Scientist: The starting design is a 66-residue minibinder against a DUF6516 family protein from Thermodesulfobacteriota.

Target: MLIEEYFRHIGQTIEESCSIINSQLVNDKRSLYIGFIEGKLIFLNGSSLRFMEFVNLKAETKRYKYSYHYQDSDDKLVFRYDMAPHHQEVRTFPHHKHTATGDIIESTAPSLAEVLEEIEDFSE

Starting design: MTREEIIALLRRLIREFREENGTPSYRDRFDLFFRLKELLGIEDIDEFASMFFQAWDEEMEEEARQ

Backbone model:
Amino acid sequence: MLIEEYFRHIGQTIEESCSIINSQLVNDKRSLYIGFIEGKLIFLNGSSLRFMEFVNLKAETKRYKYSYHYQDSDDKLVFRYDMAPHHQEVRTFPHHKHTATGDIIESTAPSLAEVLEEIEDFSE
Amino acid sequence: MTREEIIALLRRLIREFREENGTPSYRDRFDLFFRLKELLGIEDIDEFASMFFQAWDEEMEEEARQ
Repeated sequence: MLIEEYFRHIGQTIEESCSIINSQLVNDKRSLYIGFIEGKLIFLNGSSLRFMEFVNLKAETKRYKYSYHYQDSDDKLVFRYDMAPHHQEVRTFPHHKHTATGDIIESTAPSLAEVLEEIEDFSE
Repeated sequence: MTREEIIALLRRLIREFREENGTPSYRDRFDLFFRLKELLGIEDIDEFASMFFQAWDEEMEEEARQ
């Protein structure tokens, strides 16, 4: 998959969501298969998602870094997925999910579509 | 240079950028990634990414404690 196709798929995923009222996306293509994308999404209920992905698509989708940070309308963390060098004891290291209570649990790397689906479960 | 030596060097360079320019944005991070990869002459992008983001995360955590 080319990086421009990947960016287009992310844009389509955002457009298909009924709950997003504002989106700001920035991307940078470094080569045919390498680039980054970052975004800020505002939802109907006032919540927000900030995300970024740094990817290489040359063989398989490899995410060198990603972060998905979802906050409620009071700017309080609801959840965050990221990669970090800490918590090597979790089975899915370096992939982590941070919960609203501050717990860190096992998680695989989610897609944007999976994150948006989870956000719809929190639509309040 | 060993992996540990490269990471230590990357941490120093990232810290110097932060001290000179303030907390880096996501875009600053990606610009630095490619600048430092070129500076150090490391061809394997997968190997460099592993070292760079370890160094970056360590420096951002240290900044948060200051």

How does the binder sit?

Colleague: The structures and binding effects here are all computed, not measured. The binder lays its second and third helices across the target's strands. From helix 2, Tyr26, Phe30, Phe33 and Phe34 cover a patch around target Phe36, Met52 and Phe54, while Arg27 pairs with target Asp28. From helix 3, Ile45, Ala49 and Phe53 gather around target Tyr64, Asp46 and Asp57 form salt bridges with target Lys62 and Lys65, and Glu61 reaches a target loop.

Scientist: What's F33Y likely to do to binding?

Colleague: Likely diminish it. Binder Phe33 rests against target Phe54, and with tyrosine there, the binder can't be placed reliably. The added hydroxyl may be hard to accommodate beside that nonpolar ring.

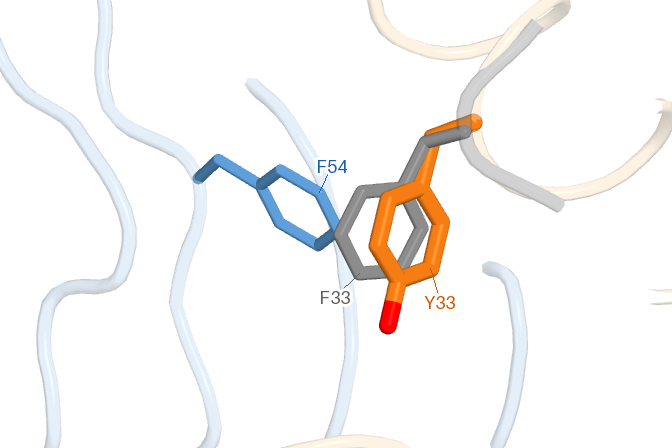
F33Y beside target Phe54, with the old side chain gray, the new one orange and the target blue. Each close-up shows one of several predicted models, with close polar atoms joined by dashes; the text counts only contacts that most of the models share.

Scientist: How would binding shift if the binder took on E61D?

Colleague: It would probably not shift. The shorter acid still touches and hydrogen-bonds to His86 in the target's loop, so either length seems to serve. Glu61 stays.

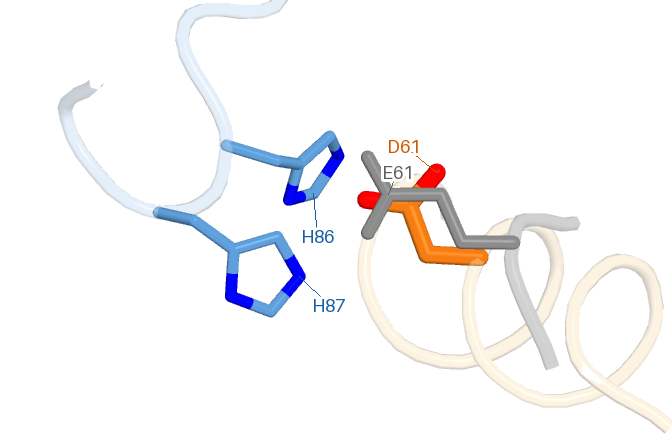
E61D with target His86 and His87.

Scientist: Is F33H tolerated without loss of affinity?

Colleague: Yes, and predicted affinity even improves. Histidine keeps the contact with target Phe54, and binder Arg27 gains one with target Phe36. Given the tyrosine result, a compact ring may fit more comfortably here. This mutant becomes the best design so far.

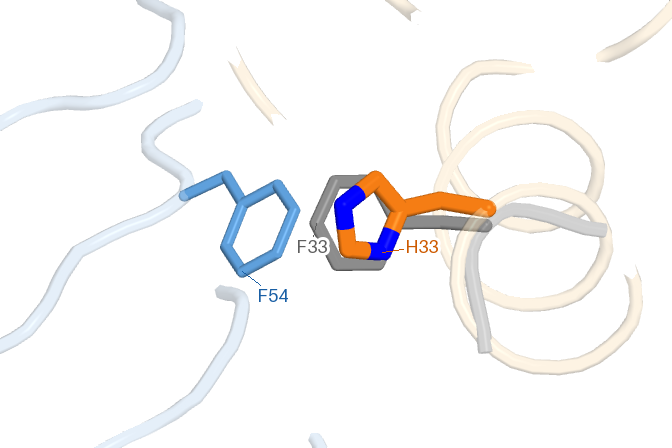
F33H next to target Phe54.

Scientist: Would the I45H mutant bind less well than that design?

Colleague: Yes, far less well in the predictions. Like isoleucine, histidine touches target Ile34 and Tyr64, but binder Asp46 loses its salt bridge to target Lys62, and binder Phe53 leaves Tyr64. A polar ring in this greasy spot may unsettle helix 3.

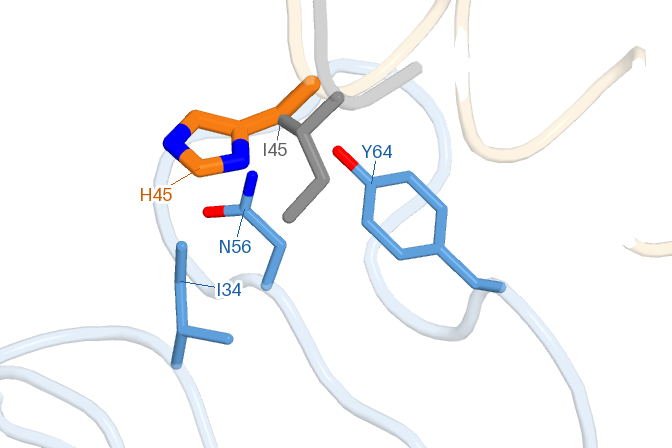
I45H among target Ile34, Asn56 and Tyr64.

Scientist: Does L9E undermine what the best design so far does well?

Colleague: No, it is expected to keep pace. The position lies in helix 1, where neither leucine nor glutamate makes lasting contact with the target. The edit isn't kept.

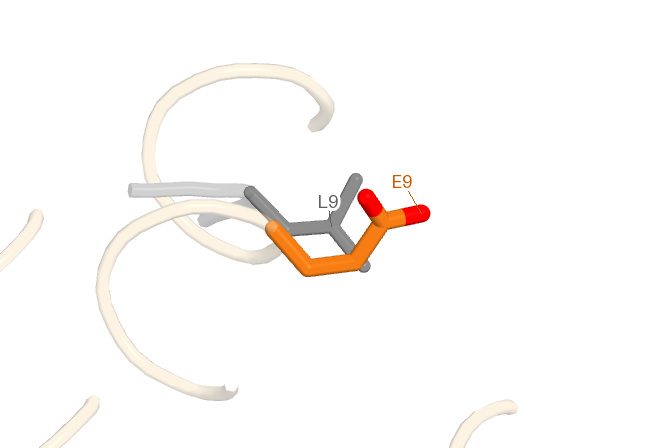
L9E, with no target residue near enough to show.

Scientist: What's D46V likely to do?

Colleague: Likely diminish binding sharply. Binder Asp46 both pairs with target Lys62 and hydrogen-bonds to target Tyr64. Valine's side chain can do neither, which may explain why no dependable binding arrangement emerges.

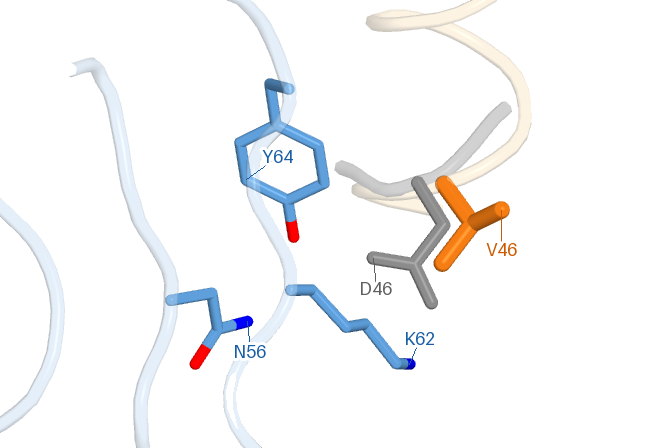
D46V laid onto the earlier design's pose, near target Asn56, Lys62 and Tyr64.

Scientist: How would binding change with D57Q?

Colleague: It would likely weaken a great deal. Binder Asp57 forms a salt bridge with target Lys65 and leans on Pro85 in the target's loop. The mutant's placement is uncertain, and glutamine's lack of charge or its extra length could be responsible.

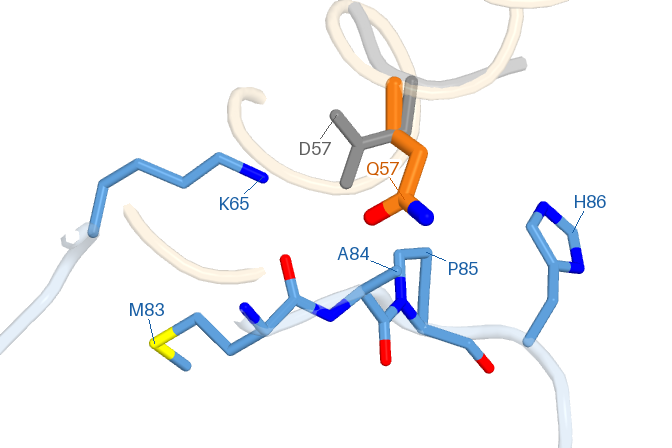
D57Q overlaid on the earlier design's pose, near target Lys65, Pro85 and His86.

Scientist: Can the binder take Y26D without losing affinity?

Colleague: Yes, and computed affinity rises greatly. Tyr26, in helix 2, lies against target Phe36, Glu38 and Met52. Aspartate still touches Phe36 and Met52 but brings a negative charge near Glu38, which is normally unfavorable, so the contacts don't explain the gain. Y26D joins F33H in the best design so far.

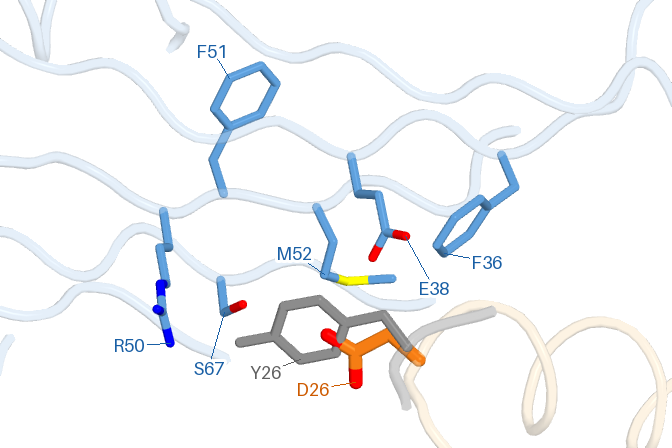
Y26D with surrounding target residues, including Phe36, Glu38, Arg50 and Met52.

Scientist: Would adding D31H make it bind less well?

Colleague: No, it is predicted to bind better. Binder Asp31 sits close to another acid, target Asp28, whereas histidine nestles against that residue and hydrogen-bonds to it. Trading repulsion for a polar partner plausibly accounts for the improvement, and D31H is carried forward too.

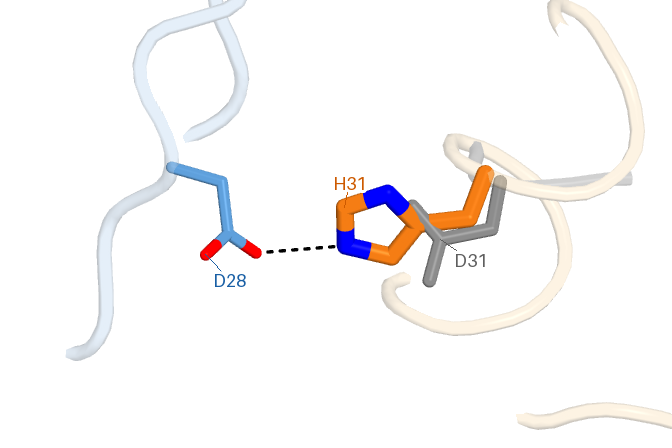
D31H beside target Asp28.

Scientist: Does F30P undermine that progress?

Colleague: Yes, modelled binding suffers badly. Binder Phe30 spreads across target Asp28, Gly35, Phe36 and Phe54, and the mutant has no convincing bound position. Proline removes the broad aromatic surface and may also distort helix 2.

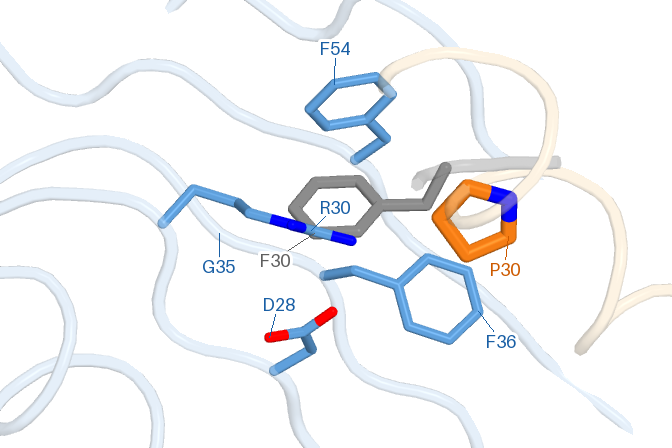
F30P with target Asp28, Arg30, Gly35, Phe36 and Phe54.

Scientist: What's the likely effect of D46A?

Colleague: Much weaker predicted binding. Alanine can't make aspartate's bonds to target Lys62 and Tyr64, and the complex is again poorly defined. Since alanine is small and suits helices, missing polar bonds look a better explanation for both this and the valine result than valine's branching.

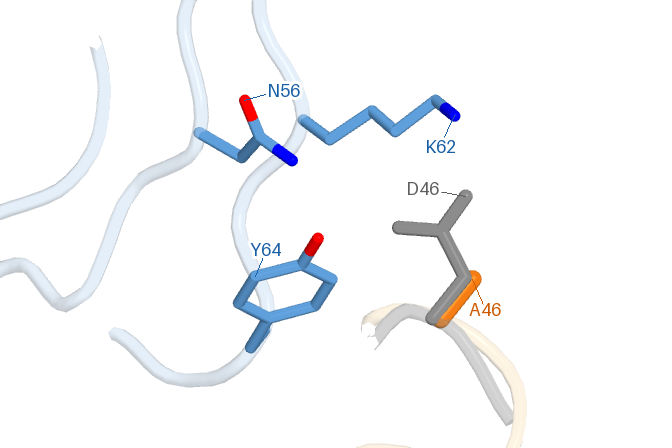
D46A superimposed on the earlier design's pose, with target Asn56, Lys62 and Tyr64.

Scientist: How would binding shift with D46E?

Colleague: It would probably weaken substantially. Glutamate keeps the hydrogen bond to target Tyr64 but loses target Lys62, despite having aspartate's charge. Elsewhere, binder Glu38 gains a salt bridge to target Arg30, and binder Arg27 sits less snugly on target Asp28. Position 46 seems to need aspartate's exact reach.

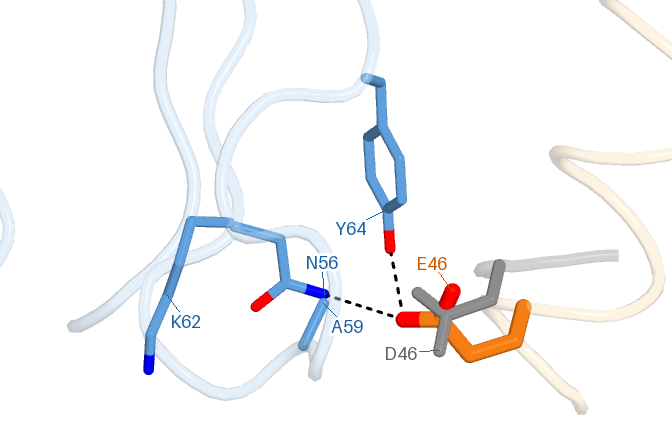
D46E among target Asn56, Ala59, Lys62 and Tyr64.

Scientist: Is R27I tolerated?

Colleague: Yes, with predicted affinity about unchanged. Binder Arg27 touches target Val26 and Phe36 and pairs with Asp28, while isoleucine retains only Phe36. Binder Asp26 also loses its packing against target Met52, as does binder His31 against target Asp28. The salt bridge appears dispensable, but without a gain, Arg27 stays.

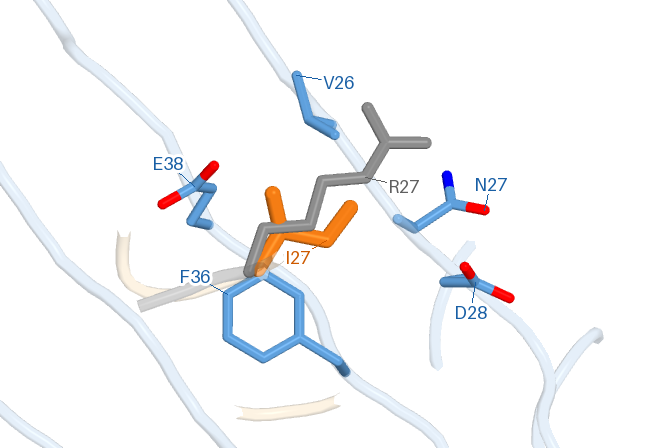
R27I near target Val26, Asp28 and Phe36.

Scientist: Would the H33K mutant bind less well than the best design so far?

Colleague: Yes, it is expected to bind much less well. Binder His33 lies against target Phe54, while lysine yields no trustworthy arrangement. A flexible, charged chain is probably a poor substitute for a compact ring on that aromatic surface.

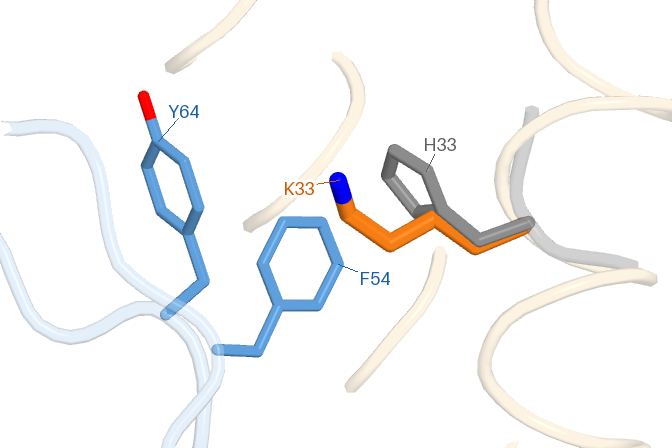
H33K laid onto the earlier design's pose, beside target Phe54 and Tyr64.

Scientist: Does F34Y undercut the design?

Colleague: Yes, it severely reduces predicted binding. Both rings reach from helix 2 to target Arg30 and Phe54, so the contacts leave this unexplained. One possibility is that the hydroxyl is costly to bury.

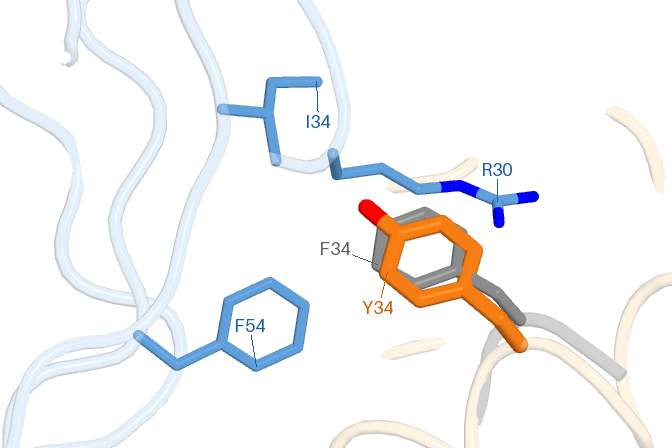
F34Y with target Arg30, Ile34 and Phe54.

Scientist: What's D57E likely to do to binding?

Colleague: Likely diminish it greatly. Glutamate preserves the salt bridge to target Lys65 and the contact with Pro85, but other contacts move. Binder Phe53 leaves target Phe54 for Met83, Ala84 and Pro85, and packing is lost between binder Asp46 and target Tyr64, and between binder Arg27 and target Asp28. The longer acid may push helix 3 out of place.

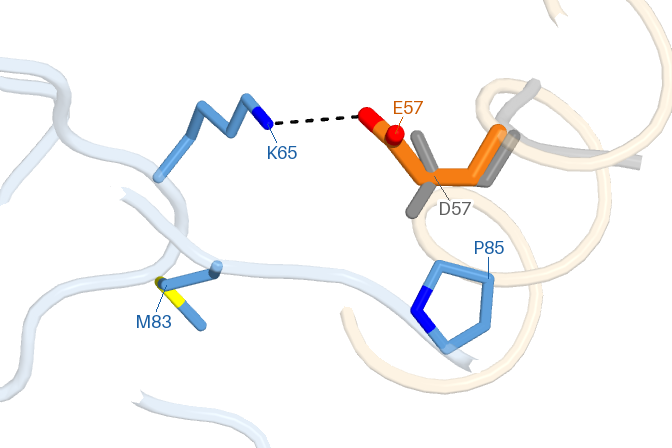
D57E beside target Lys65, Met83 and Pro85.

Scientist: How would binding shift if the best design so far now took on E61D?

Colleague: It would probably stay about level. Aspartate keeps the hydrogen bond to target His86 and adds some packing there, with no evident benefit. The binder retains Glu61.

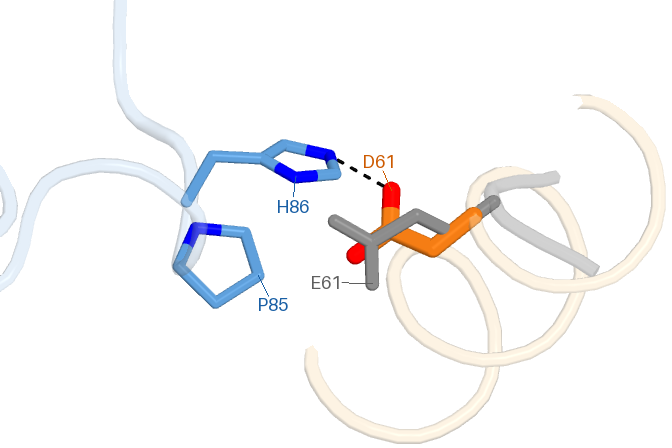
E61D with target Pro85 and His86.

Scientist: Is F53L tolerated without loss of affinity?

Colleague: No, computed affinity falls steeply. From helix 3, Phe53 spans target Phe54, Tyr64 and Lys65, but leucine reaches only Lys65. Binder Arg27 also loses packing against target Asp28. Being hydrophobic seems insufficient here without the ring's breadth.

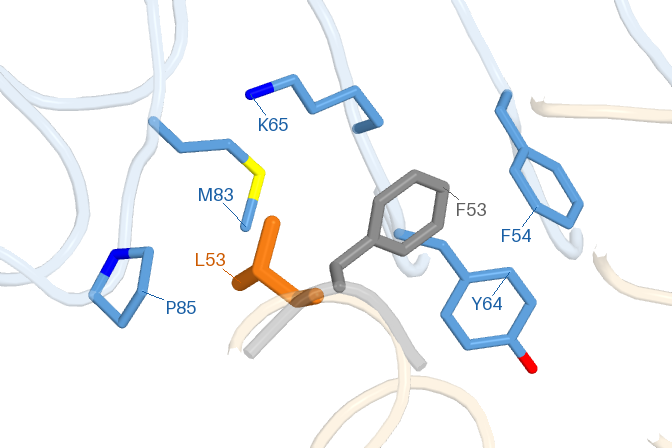
F53L among target Phe54, Tyr64, Lys65, Met83 and Pro85.

Scientist: Would the F34H mutant bind less well?

Colleague: Yes, far less well, as modelled. Binder Phe34 covers target Arg30 and Phe54, and with histidine the binder has no reliable placement. Together with the tyrosine result, this suggests a preference for a wholly nonpolar ring.

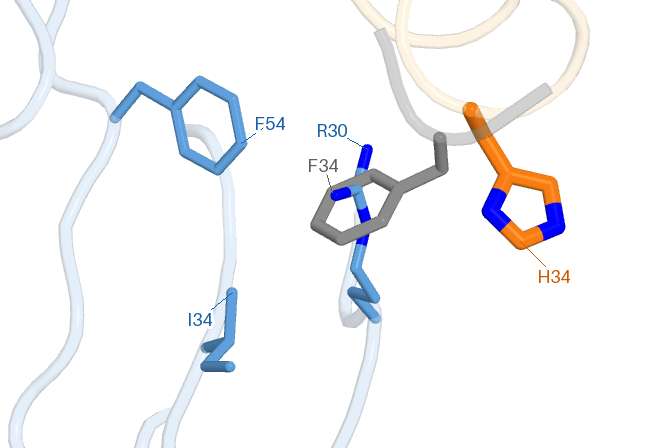
F34H near target Arg30, Ile34 and Phe54.

Scientist: Which design comes out best overall?

Colleague: The one carrying Y26D, D31H and F33H, all in helix 2. It is predicted to bind far better than the starting design, and its interface is modelled with confidence.

Final design: MTREEIIALLRRLIREFREENGTPSDRDRFHLHFRLKELLGIEDIDEFASMFFQAWDEEMEEEARQ

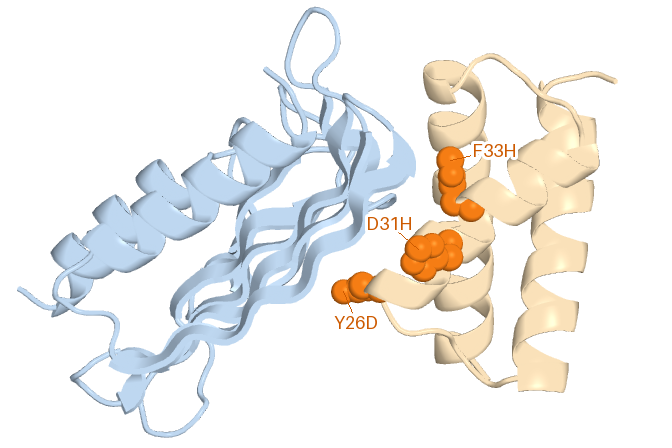
The final complex, with the target pale blue, the binder pale orange and the side chains changed by Y26D, D31H and F33H as orange spheres.

Scientist: So what does this target want from a binder?

Colleague: The predictions favor a nonpolar core over target Phe36, Phe54 and Tyr64, carried by binder Phe30, Phe34, Ile45 and Phe53. Beside it, they favor aspartates at binder positions 46 and 57, facing target Lys62 and Lys65. Length seems to matter there, since even glutamate does poorly.

Along helix 2, they prefer histidine's compact ring at 33, a hydrogen-bonding histidine at 31 opposite target Asp28, and aspartate over tyrosine at 26, though the reason for that is unclear. Binder positions 9, 27 and 61 tolerate the replacements tried.

They argue against proline at 30, tyrosine or lysine at 33, polar rings at 34 and 45, shrinking Phe53 to leucine, and neutralizing or lengthening the aspartates at 46 and 57.